Antibody Fv variants against a Synergistota UPF0102 protein

The starting design is an antibody Fv modelled against strands, loops and a helix of its target, the UPF0102 protein SAMN06275492_12427 from Synergistota. All structures and binding outcomes here are computed predictions, with nothing measured in the laboratory.

Target: MKFCDWPEHLKKGVQGEDLACEYISGLRWPILARNVRLKRGELDIIAKDGDELVVVEVRYRSVGLVMPPEESVGPRKLRKLVLAGSAYVDRIGWEGFWRIDLIAITDLNGKLSLEHLRDITGGDVSV

Starting design: VH: QVQLVQSGAEVKKPGASVKVSCKASGYTFTDDNIHWVRQAPGQGLEWMGYINLKKDETKYNEKFRGKATMTSDTSASTAYMELSSLRSDDTAVYYCARKERGGLGFAYWGQGTTVTVSS VL: DIVMTQSPSTLSASVGDRVTITCKASQDIYRLLAWYQQKPGKAPKLLISDASTLQSGVPSRFSGSGSGTEFTLTISSLQPDDFATYFCQQNFDFVLTFGQGTKLEIK

Folding the sequences together gives this model.
């Protein structure tokens, strides 16, 4: 695990993604890909939950200020994720169900918490 | 059980065209992509693209743009691939294939259609 | 396109041998790799998906390993039925690509 070999955290986004991968591995979900770059955007983590393909969006926030709990994916970002995920699924010929999950990692003064929100489109990944 | 049955072997002269069929049966998948893969004599496998039988949508490997045309007859559960302006280096076995359920590997293959282009 | 390079191109072995075939990807494909077996005149047969998941009905002497850019297919004790050509295939990028193949021949 490369993040364990670093003397310090170099980037918050990279740290958050590595933590999300550890969490997903703990679920025993195979991680098939990370940081998939497409014309329509980037997909953070591709995993399998049984016969279902899961696009996992990772958000990392440092909460040292009073901020609303709107660390969730907003409507515009969610639309981009659906478009990018749909394009990838179609391109590679995935024939099963697929969904988008969110892993939100909140750093409150060095105390990390992780929230896994399943199926953030509510089952609607059509475009 | 998924089955893919292809049309028989073809011998063609340069400049002609050929249309290979692939009849699909025995599946209840939500998405019906039929992939085409070619194998020239003594060569490896080349992915050509796919057609979705339900949506009638196609995606091509850019290498085969203009050479291959994929179509379908949804009522017959049959995919077609037409190769145009045949050349001797189009001589190959052409396979149709489908992915495994809940996976990305090609678990189901047609028996292959040999297309021979000779003068 | 992602280039998949297999080694060796040809492998001579005897029944009972342990054999290993290597597949290298030109970029990180994580675990999105499949292995196929092909006998002359036949369509390819899927052996392994997701780098290491053995397909139903495939003998347990077959195993796959690796992630990232380097992958291996291992046959622990070669049987007469295993003499064939083997292909790897990546599923990470839009354009799906195969290795050039490894022919496993009887010594």
């Amino acid at each position: 695990m490369k993040f364990c070999d670093w003397p310090e955290h170099l980037k918050k986004g990279v740290q958050g993604e590595d933590l999300a991968c550890e969490y997903i591995s703990g679920l025993r979900w195979p991680i098939l890909a990370r940081n998939v770059r497409l014309k329509r955007g980037e997909l953070d983590i591709i995993a399998k939950d049984g016969d279902e393909l899961v696009v996992v969006e990772v958000r990392y926030r440092s909460v040292g200020l009073v901020m609303p709990p709107e660390e969730s994916v907003g409507p515009r970002k969610l639309r981009k994720l659906v478009l990018a995920g749909s394009a990838y699924v179609d391109r590679i010929g995935w024939e099963g169900f697929w969904r988008i999950d969110l892993i939100a990692i909140t750093d409150l003064n060095g105390k990390l918490s992780l929230e896994h929100l399943r199926d953030i489109t509510g089952g609607d990944v059509s475009v | 059980q998924v089955q893919l049955v292809q049309s028989g072997a073809e011998v063609k002269k340069p400049g002609a065209s050929v249309k290979v069929s692939c009849k699909a049966s025995g599946y209840t998948f939500t998405d019906d992509n039929i992939h085409w893969v070619r194998q020239a004599p003594g060569q490896g496998l080349e992915w050509m693209g796919y057609i979705n039988l339900k949506k009638d949508e196609t995606k091509y490997n850019e290498k085969f743009r203009g050479k291959a045309t994929m179509t379908s007859d949804t009522s017959a559960s049959t995919a077609y691939m037409e190769l145009s302006s045949l050349r001797s280096d189009d001589t190959a076995v052409y396979y149709c294939a489908r992915k495994e359920r809940g996976g990305l590997g090609f678990a189901y293959w047609g028996q292959g259609t040999t297309v021979t282009v000779s003068s | 396109d992602i280039v998949m390079t297999q080694s060796p191109s040809t492998l001579s072995a005897s029944v009972g041998d342990r054999v290993t075939i290597t597949c290298k990807a030109s970029q990180d494909i994580y675990r999105l790799l499949a292995w196929y077996q092909q006998k002359p005149g036949k369509a390819p047969k899927l052996l392994i998906s997701d780098a290491s998941t053995l397909q139903s009905g495939v003998p347990s002497r077959f195993s796959g390993s690796g992630s990232g850019t380097e992958f291996t297919l291992t046959i622990s004790s070669l049987q007469p039925d295993d003499f064939a050509t083997y292909f790897c295939q990546q599923n990470f990028d839009f354009v799906l690509t195969f290795g050039q193949g490894t022919k496993l021949e009887i010594k």

HC and LC mark the binder's heavy and light chains, each numbered sequentially. In CDR-H3, HC Lys99 hydrogen-bonds to the backbone of target Ile92, HC Gly102 makes a backbone hydrogen bond to target Lys48, and HC Leu104 rests on target Ile92 and Trp94. HC Thr30 meets target Phe97. LC Tyr30 lies against target Ala33 and Arg34, while LC Arg31, Leu32 and Asp50 gather around target Leu32, with LC Asp50 also salt-bridging target Lys48. Each mutant is made from, and compared with, the best design so far, called the working design.

1. What does LC p.Tyr30Met do in CDR-L1? Result: Predicted affinity rises, and the substitution is kept. Tyrosine lies against target Ala33 and Arg34, whereas methionine lies against Ala33 and Val36. HC Asp31 also comes near the like-charged target Glu95. This strand may accommodate a slimmer side chain more easily than an aromatic ring.

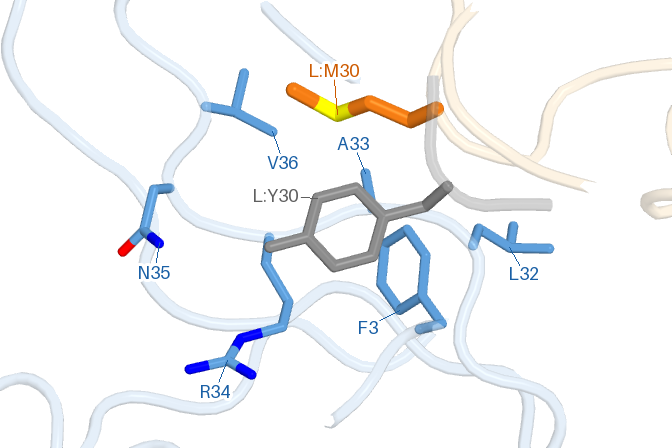
LC p.Tyr30Met, with the old side chain gray, the new one orange, and target residues including Ala33, Arg34 and Val36 blue. Here and below, any dashes link polar atoms that lie close in one sampled model; the text follows the consensus of the predictions, so the two can differ.

2. How does HC p.Gly102Lys fare in CDR-H3? Result: The modelled interaction gets far weaker, so glycine stays. Glycine makes a backbone hydrogen bond to target Lys48, but the mutant cannot be placed reliably. The loop may need glycine's flexibility, or a positive charge may be unwelcome near that lysine.

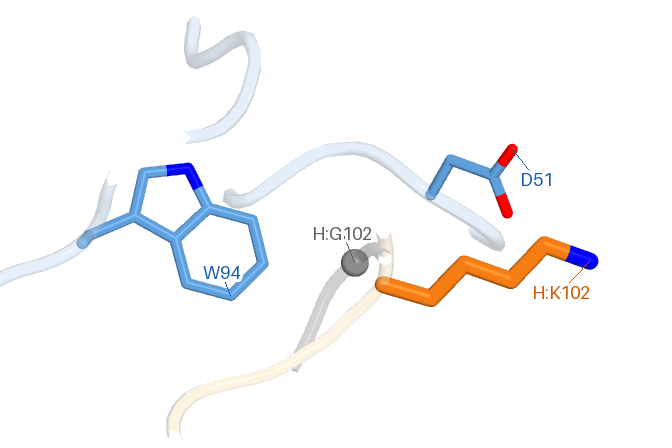
HC p.Gly102Lys with target Asp51 and Trp94.

3. What happens next door with HC p.Gly103Arg? Result: Predicted affinity falls sharply, and the mutant is set aside. Glycine only grazes target Lys48 and Trp94, and with arginine the binding arrangement becomes uncertain. There is plausibly too little room for a long, charged side chain.

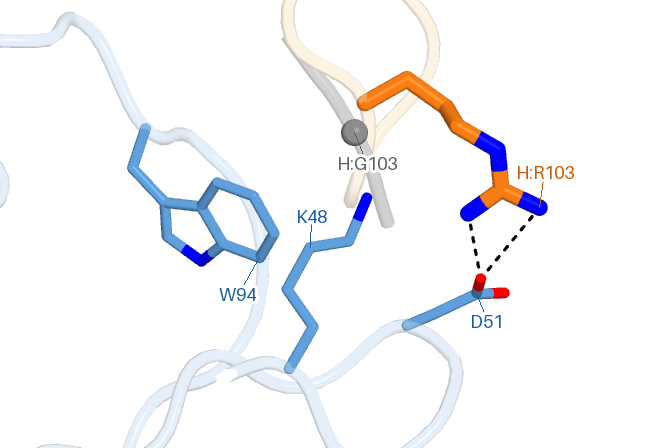
HC p.Gly103Arg with target Lys48, Asp51 and Trp94.

4. What follows from HC p.Asp32Tyr in CDR-H1? Result: It is predicted to stabilize the complex and joins the working design. Aspartate has no lasting target contact, and tyrosine only brushes target Glu95. However, HC Asn33 gains a backbone hydrogen bond to that glutamate, and HC Asp31 loses its like-charge contact with it. The benefit may come from a less acidic loop settling differently against an acidic residue.

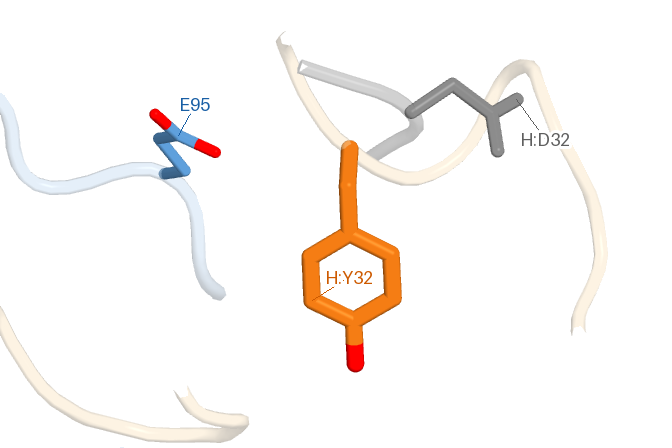
HC p.Asp32Tyr with target Glu95.

5. How does the neighbouring HC p.Asn33Asp compare? Result: The modelled interaction becomes much weaker, and asparagine is retained. Asparagine sits against target Glu95 and makes both backbone and side-chain hydrogen bonds with it. The mutant has no dependable placement, possibly because aspartate, though similar in shape, repels the glutamate.

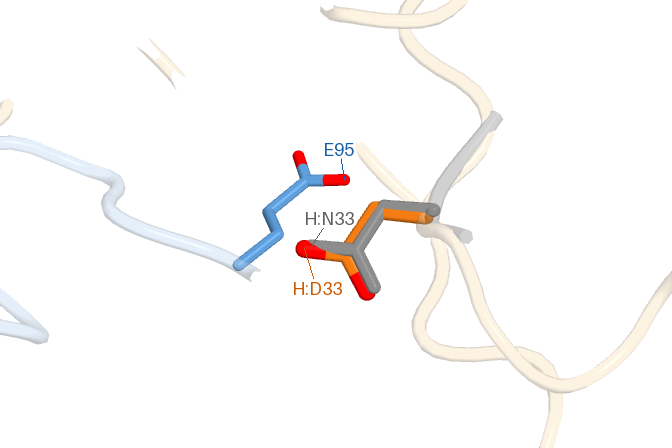
HC p.Asn33Asp laid onto the earlier design's pose, with target Glu95.

6. What about HC p.Asn33Tyr at the same position? Result: It is predicted to destabilize the complex greatly and is dropped. Tyrosine preserves the packing and backbone hydrogen bond with target Glu95 but loses the other hydrogen bond. Together, the two replacements suggest a need for a compact, neutral hydrogen-bond donor.

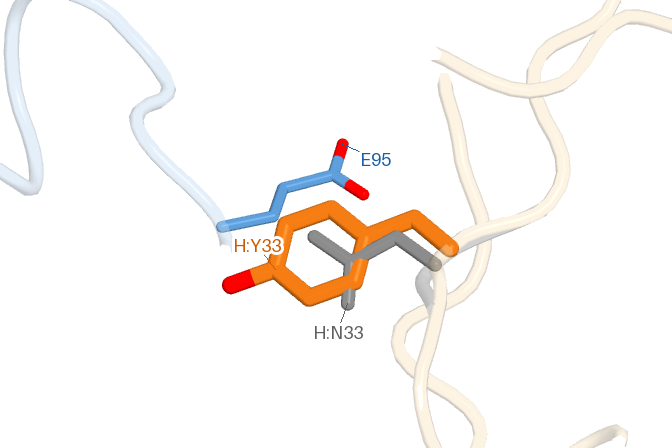
HC p.Asn33Tyr with target Glu95.

7. What does LC p.Asp93Glu do in CDR-L3? Result: Predicted affinity holds about level, so aspartate stays. Either acid only skims target Arg91. LC Phe94 gains packing against target Gly93 while losing its backbone hydrogen bond with target Arg91, changes that may offset each other.

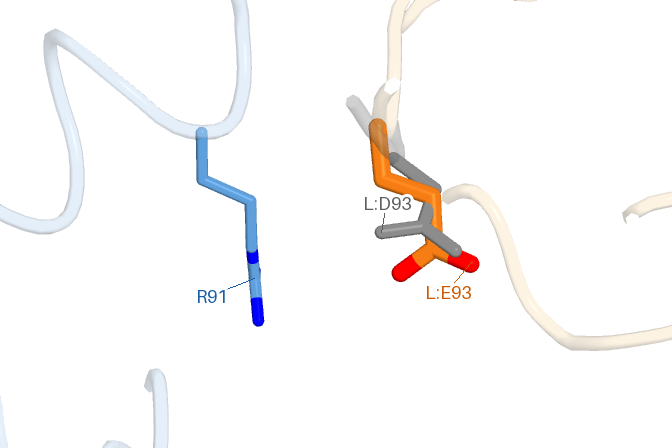
LC p.Asp93Glu with target Arg91.

8. How does HC p.Lys99Arg affect CDR-H3? Result: The modelled interaction gets weaker, and lysine remains. In the working design, lysine lies against target Glu95 and hydrogen-bonds to the backbone of target Gly93. Arginine adds a salt bridge with the glutamate but gives up the backbone bond. Lysine's particular geometry seems to matter more than the new ion pair.

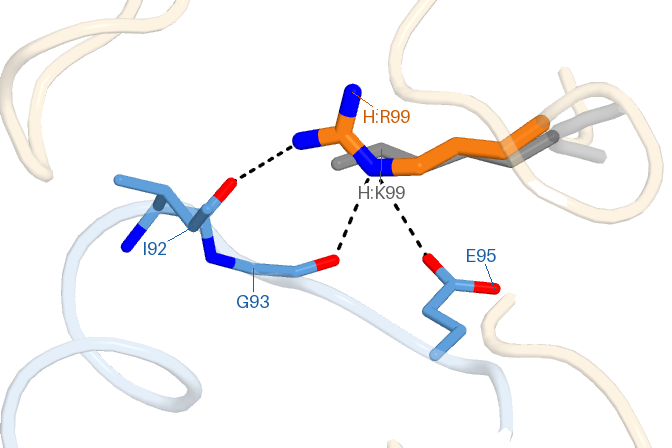
HC p.Lys99Arg with target Ile92, Gly93 and Glu95.

9. What comes of HC p.Lys54Arg in CDR-H2? Result: Predicted affinity is essentially unchanged, and the working design stands. Neither side chain holds a steady contact with the target. Elsewhere, LC Arg31 comes to rest on target Phe3, without evident benefit.

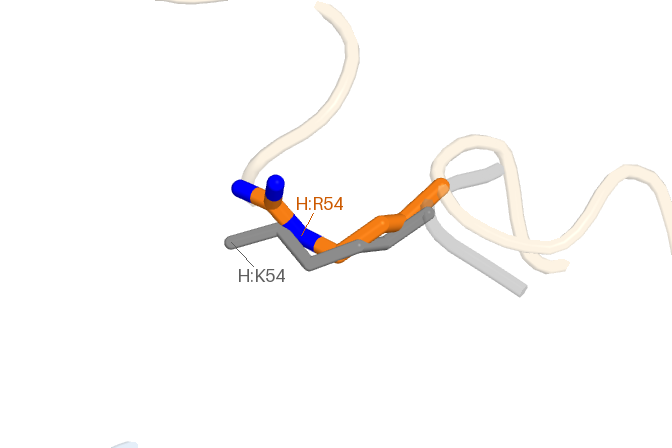
HC p.Lys54Arg, with no target residue near enough to draw.

10. How does LC p.Asp50Leu fare in CDR-L2? Result: Predicted affinity falls, so aspartate is kept. Leucine still meets target Leu32 but cannot form the salt bridge with target Lys48. LC Met30 also loses target Val36, and LC Arg31 loses its packing and backbone hydrogen bond with target Leu32. The salt bridge may help hold the neighbouring loop against the target.

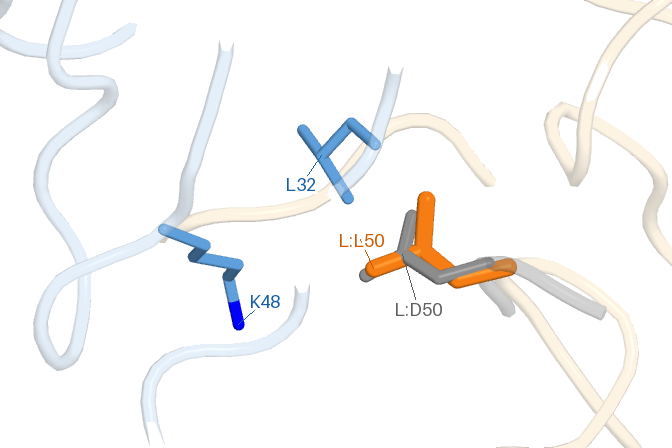
LC p.Asp50Leu with target Leu32 and Lys48.

11. What happens with HC p.Lys55Ile in CDR-H2? Result: The modelled interaction is about as strong as before, and the substitution is not adopted. Neither residue engages the target consistently, which probably explains why exchanging a charge for a hydrophobic group matters little.

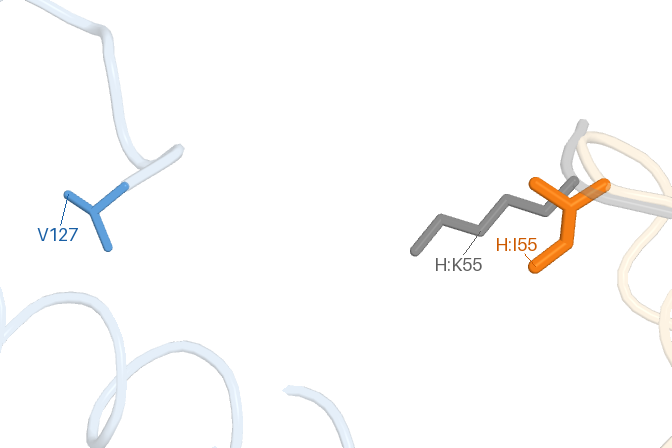
HC p.Lys55Ile with target Val127.

12. What is the effect of HC p.His35Arg in CDR-H1? Result: The complex is predicted to be about equally stable, and histidine stays. Its hydrogen bond to target Glu95 becomes a salt bridge, and HC Lys99 gains a hydrogen bond to the backbone of target Ile92. Meanwhile, the glutamate loses a hydrogen bond from HC Asn33 and packing from HC Lys99, so gains and losses may cancel.

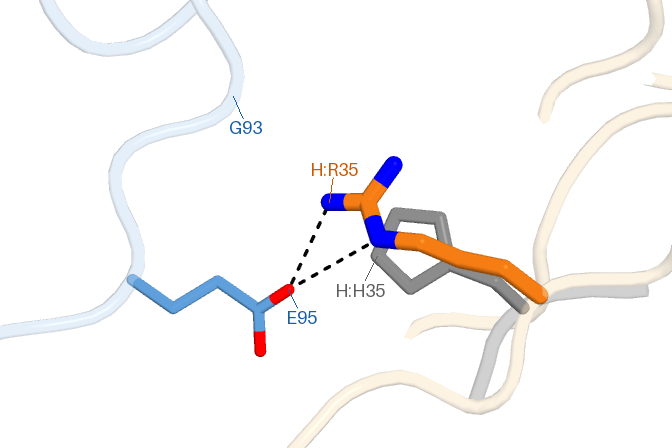
HC p.His35Arg with target Gly93 and Glu95.

13. What does LC p.Phe92Ala do in CDR-L3? Result: The modelled interaction gets stronger, making this mutant the working design. Both residues touch target Arg91 and Ile92 only lightly, so the contacts do not explain the gain. A smaller side chain may let the loop sit more comfortably.

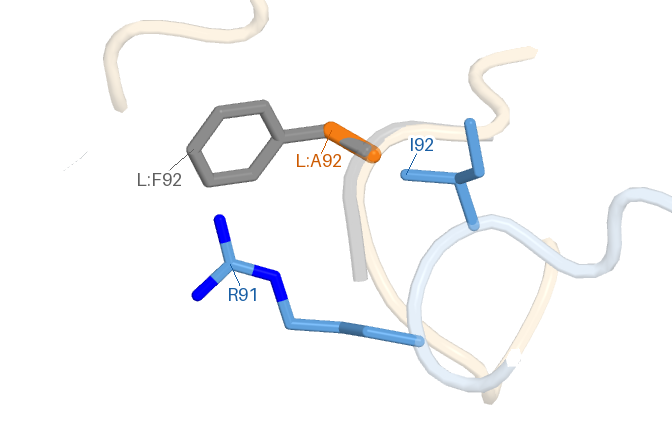
LC p.Phe92Ala with target Arg91 and Ile92.

14. How does LC p.Ala92Val compare at that position? Result: It is predicted to destabilize the complex, and alanine remains. The faint contacts with target Arg91 and Ile92 persist, and LC Leu32 even gains packing against the latter. Contacts again offer no explanation, though valine's branched bulk may suit the loop poorly.

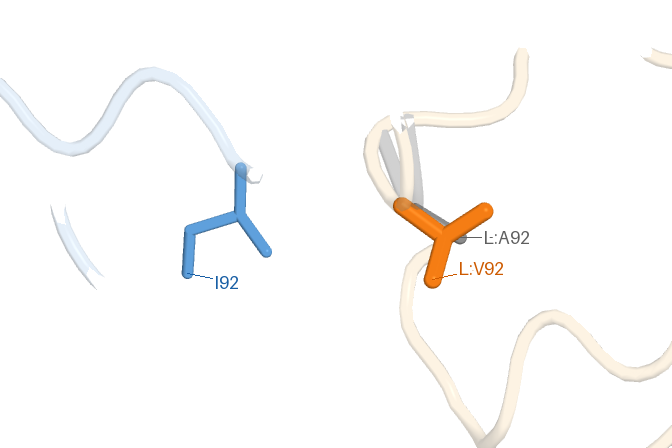
LC p.Ala92Val with target Ile92.

15. What follows from LC p.Met30Asp in CDR-L1? Result: Predicted affinity hardly moves, so methionine is carried forward. Aspartate keeps the contact with target Ala33 and loses target Val36, while LC Leu32 gains packing against target Ile92. This suggests that methionine's advantage over tyrosine owes more to removing the ring than to reaching the valine.

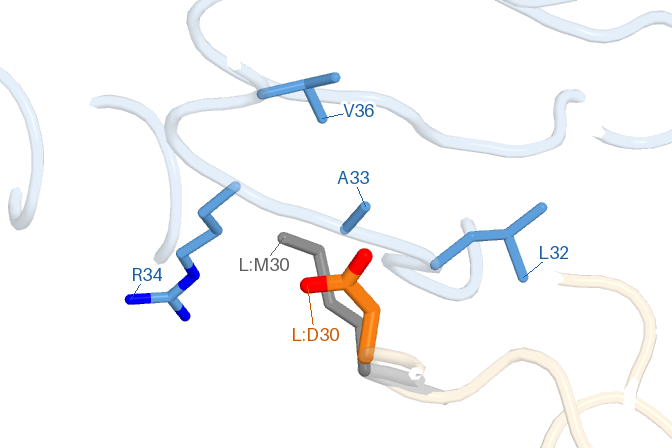
LC p.Met30Asp with target Leu32, Ala33, Arg34 and Val36.

16. How does the adjacent LC p.Arg31Lys fare? Result: The modelled interaction stays much the same, and arginine is retained. Lysine keeps the packing and backbone-to-backbone hydrogen bond with target Leu32. It loses arginine's contact with target Phe3 and hydrogen bond to the backbone of target Ile31, which therefore appear dispensable.

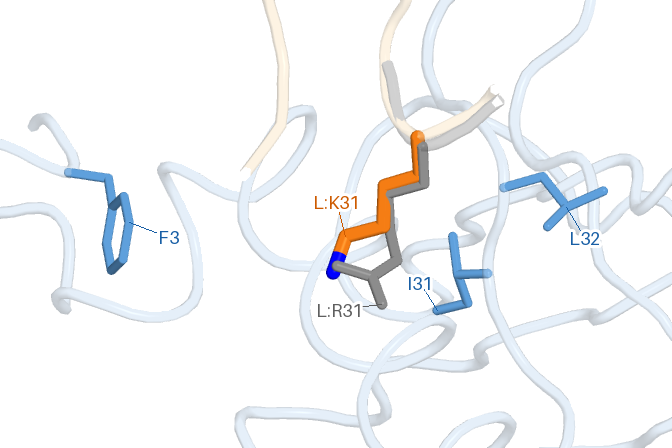
LC p.Arg31Lys with target Phe3, Ile31 and Leu32.

The best design overall combines LC p.Tyr30Met, HC p.Asp32Tyr and LC p.Phe92Ala. Its predicted affinity is far above that of the starting design, and its interface is modelled with confidence.

Final design: VH: QVQLVQSGAEVKKPGASVKVSCKASGYTFTDYNIHWVRQAPGQGLEWMGYINLKKDETKYNEKFRGKATMTSDTSASTAYMELSSLRSDDTAVYYCARKERGGLGFAYWGQGTTVTVSS VL: DIVMTQSPSTLSASVGDRVTITCKASQDIMRLLAWYQQKPGKAPKLLISDASTLQSGVPSRFSGSGSGTEFTLTISSLQPDDFATYFCQQNADFVLTFGQGTKLEIK

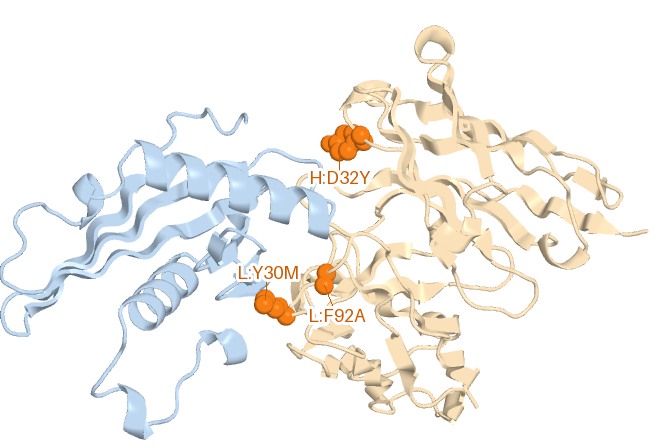
The final complex, with the target pale blue, the binder pale orange and the side chains that differ from the start as orange spheres.

The predictions favor a binder that surrounds target Glu95 with well-fitted hydrogen-bond donors: asparagine at HC 33, histidine or arginine at HC 35, and lysine at HC 99, which also reaches the backbone of target Gly93. Near target Lys48, they favor aspartate at LC 50 and glycines at HC 102 and 103. Arginine or lysine serves at LC 31, where the backbone pairs with target Leu32.

Other modelled contacts are untested by substitution. HC Leu104 covers target Ile92 and Trp94, LC Leu32 meets target Leu32, HC Arg101 salt-bridges target Asp51, and LC Phe94 bonds backbone to backbone with target Arg91.

At the margins, the predictions prefer tyrosine to aspartate at HC 32, alanine to phenylalanine or valine at LC 92, and methionine or aspartate to tyrosine at LC 30. They argue against long, positive side chains in place of the two glycines, an acid or aromatic ring at HC 33, and removing the charge at LC 50. An added salt bridge to target Glu95 brings no predicted gain when it displaces existing hydrogen bonds.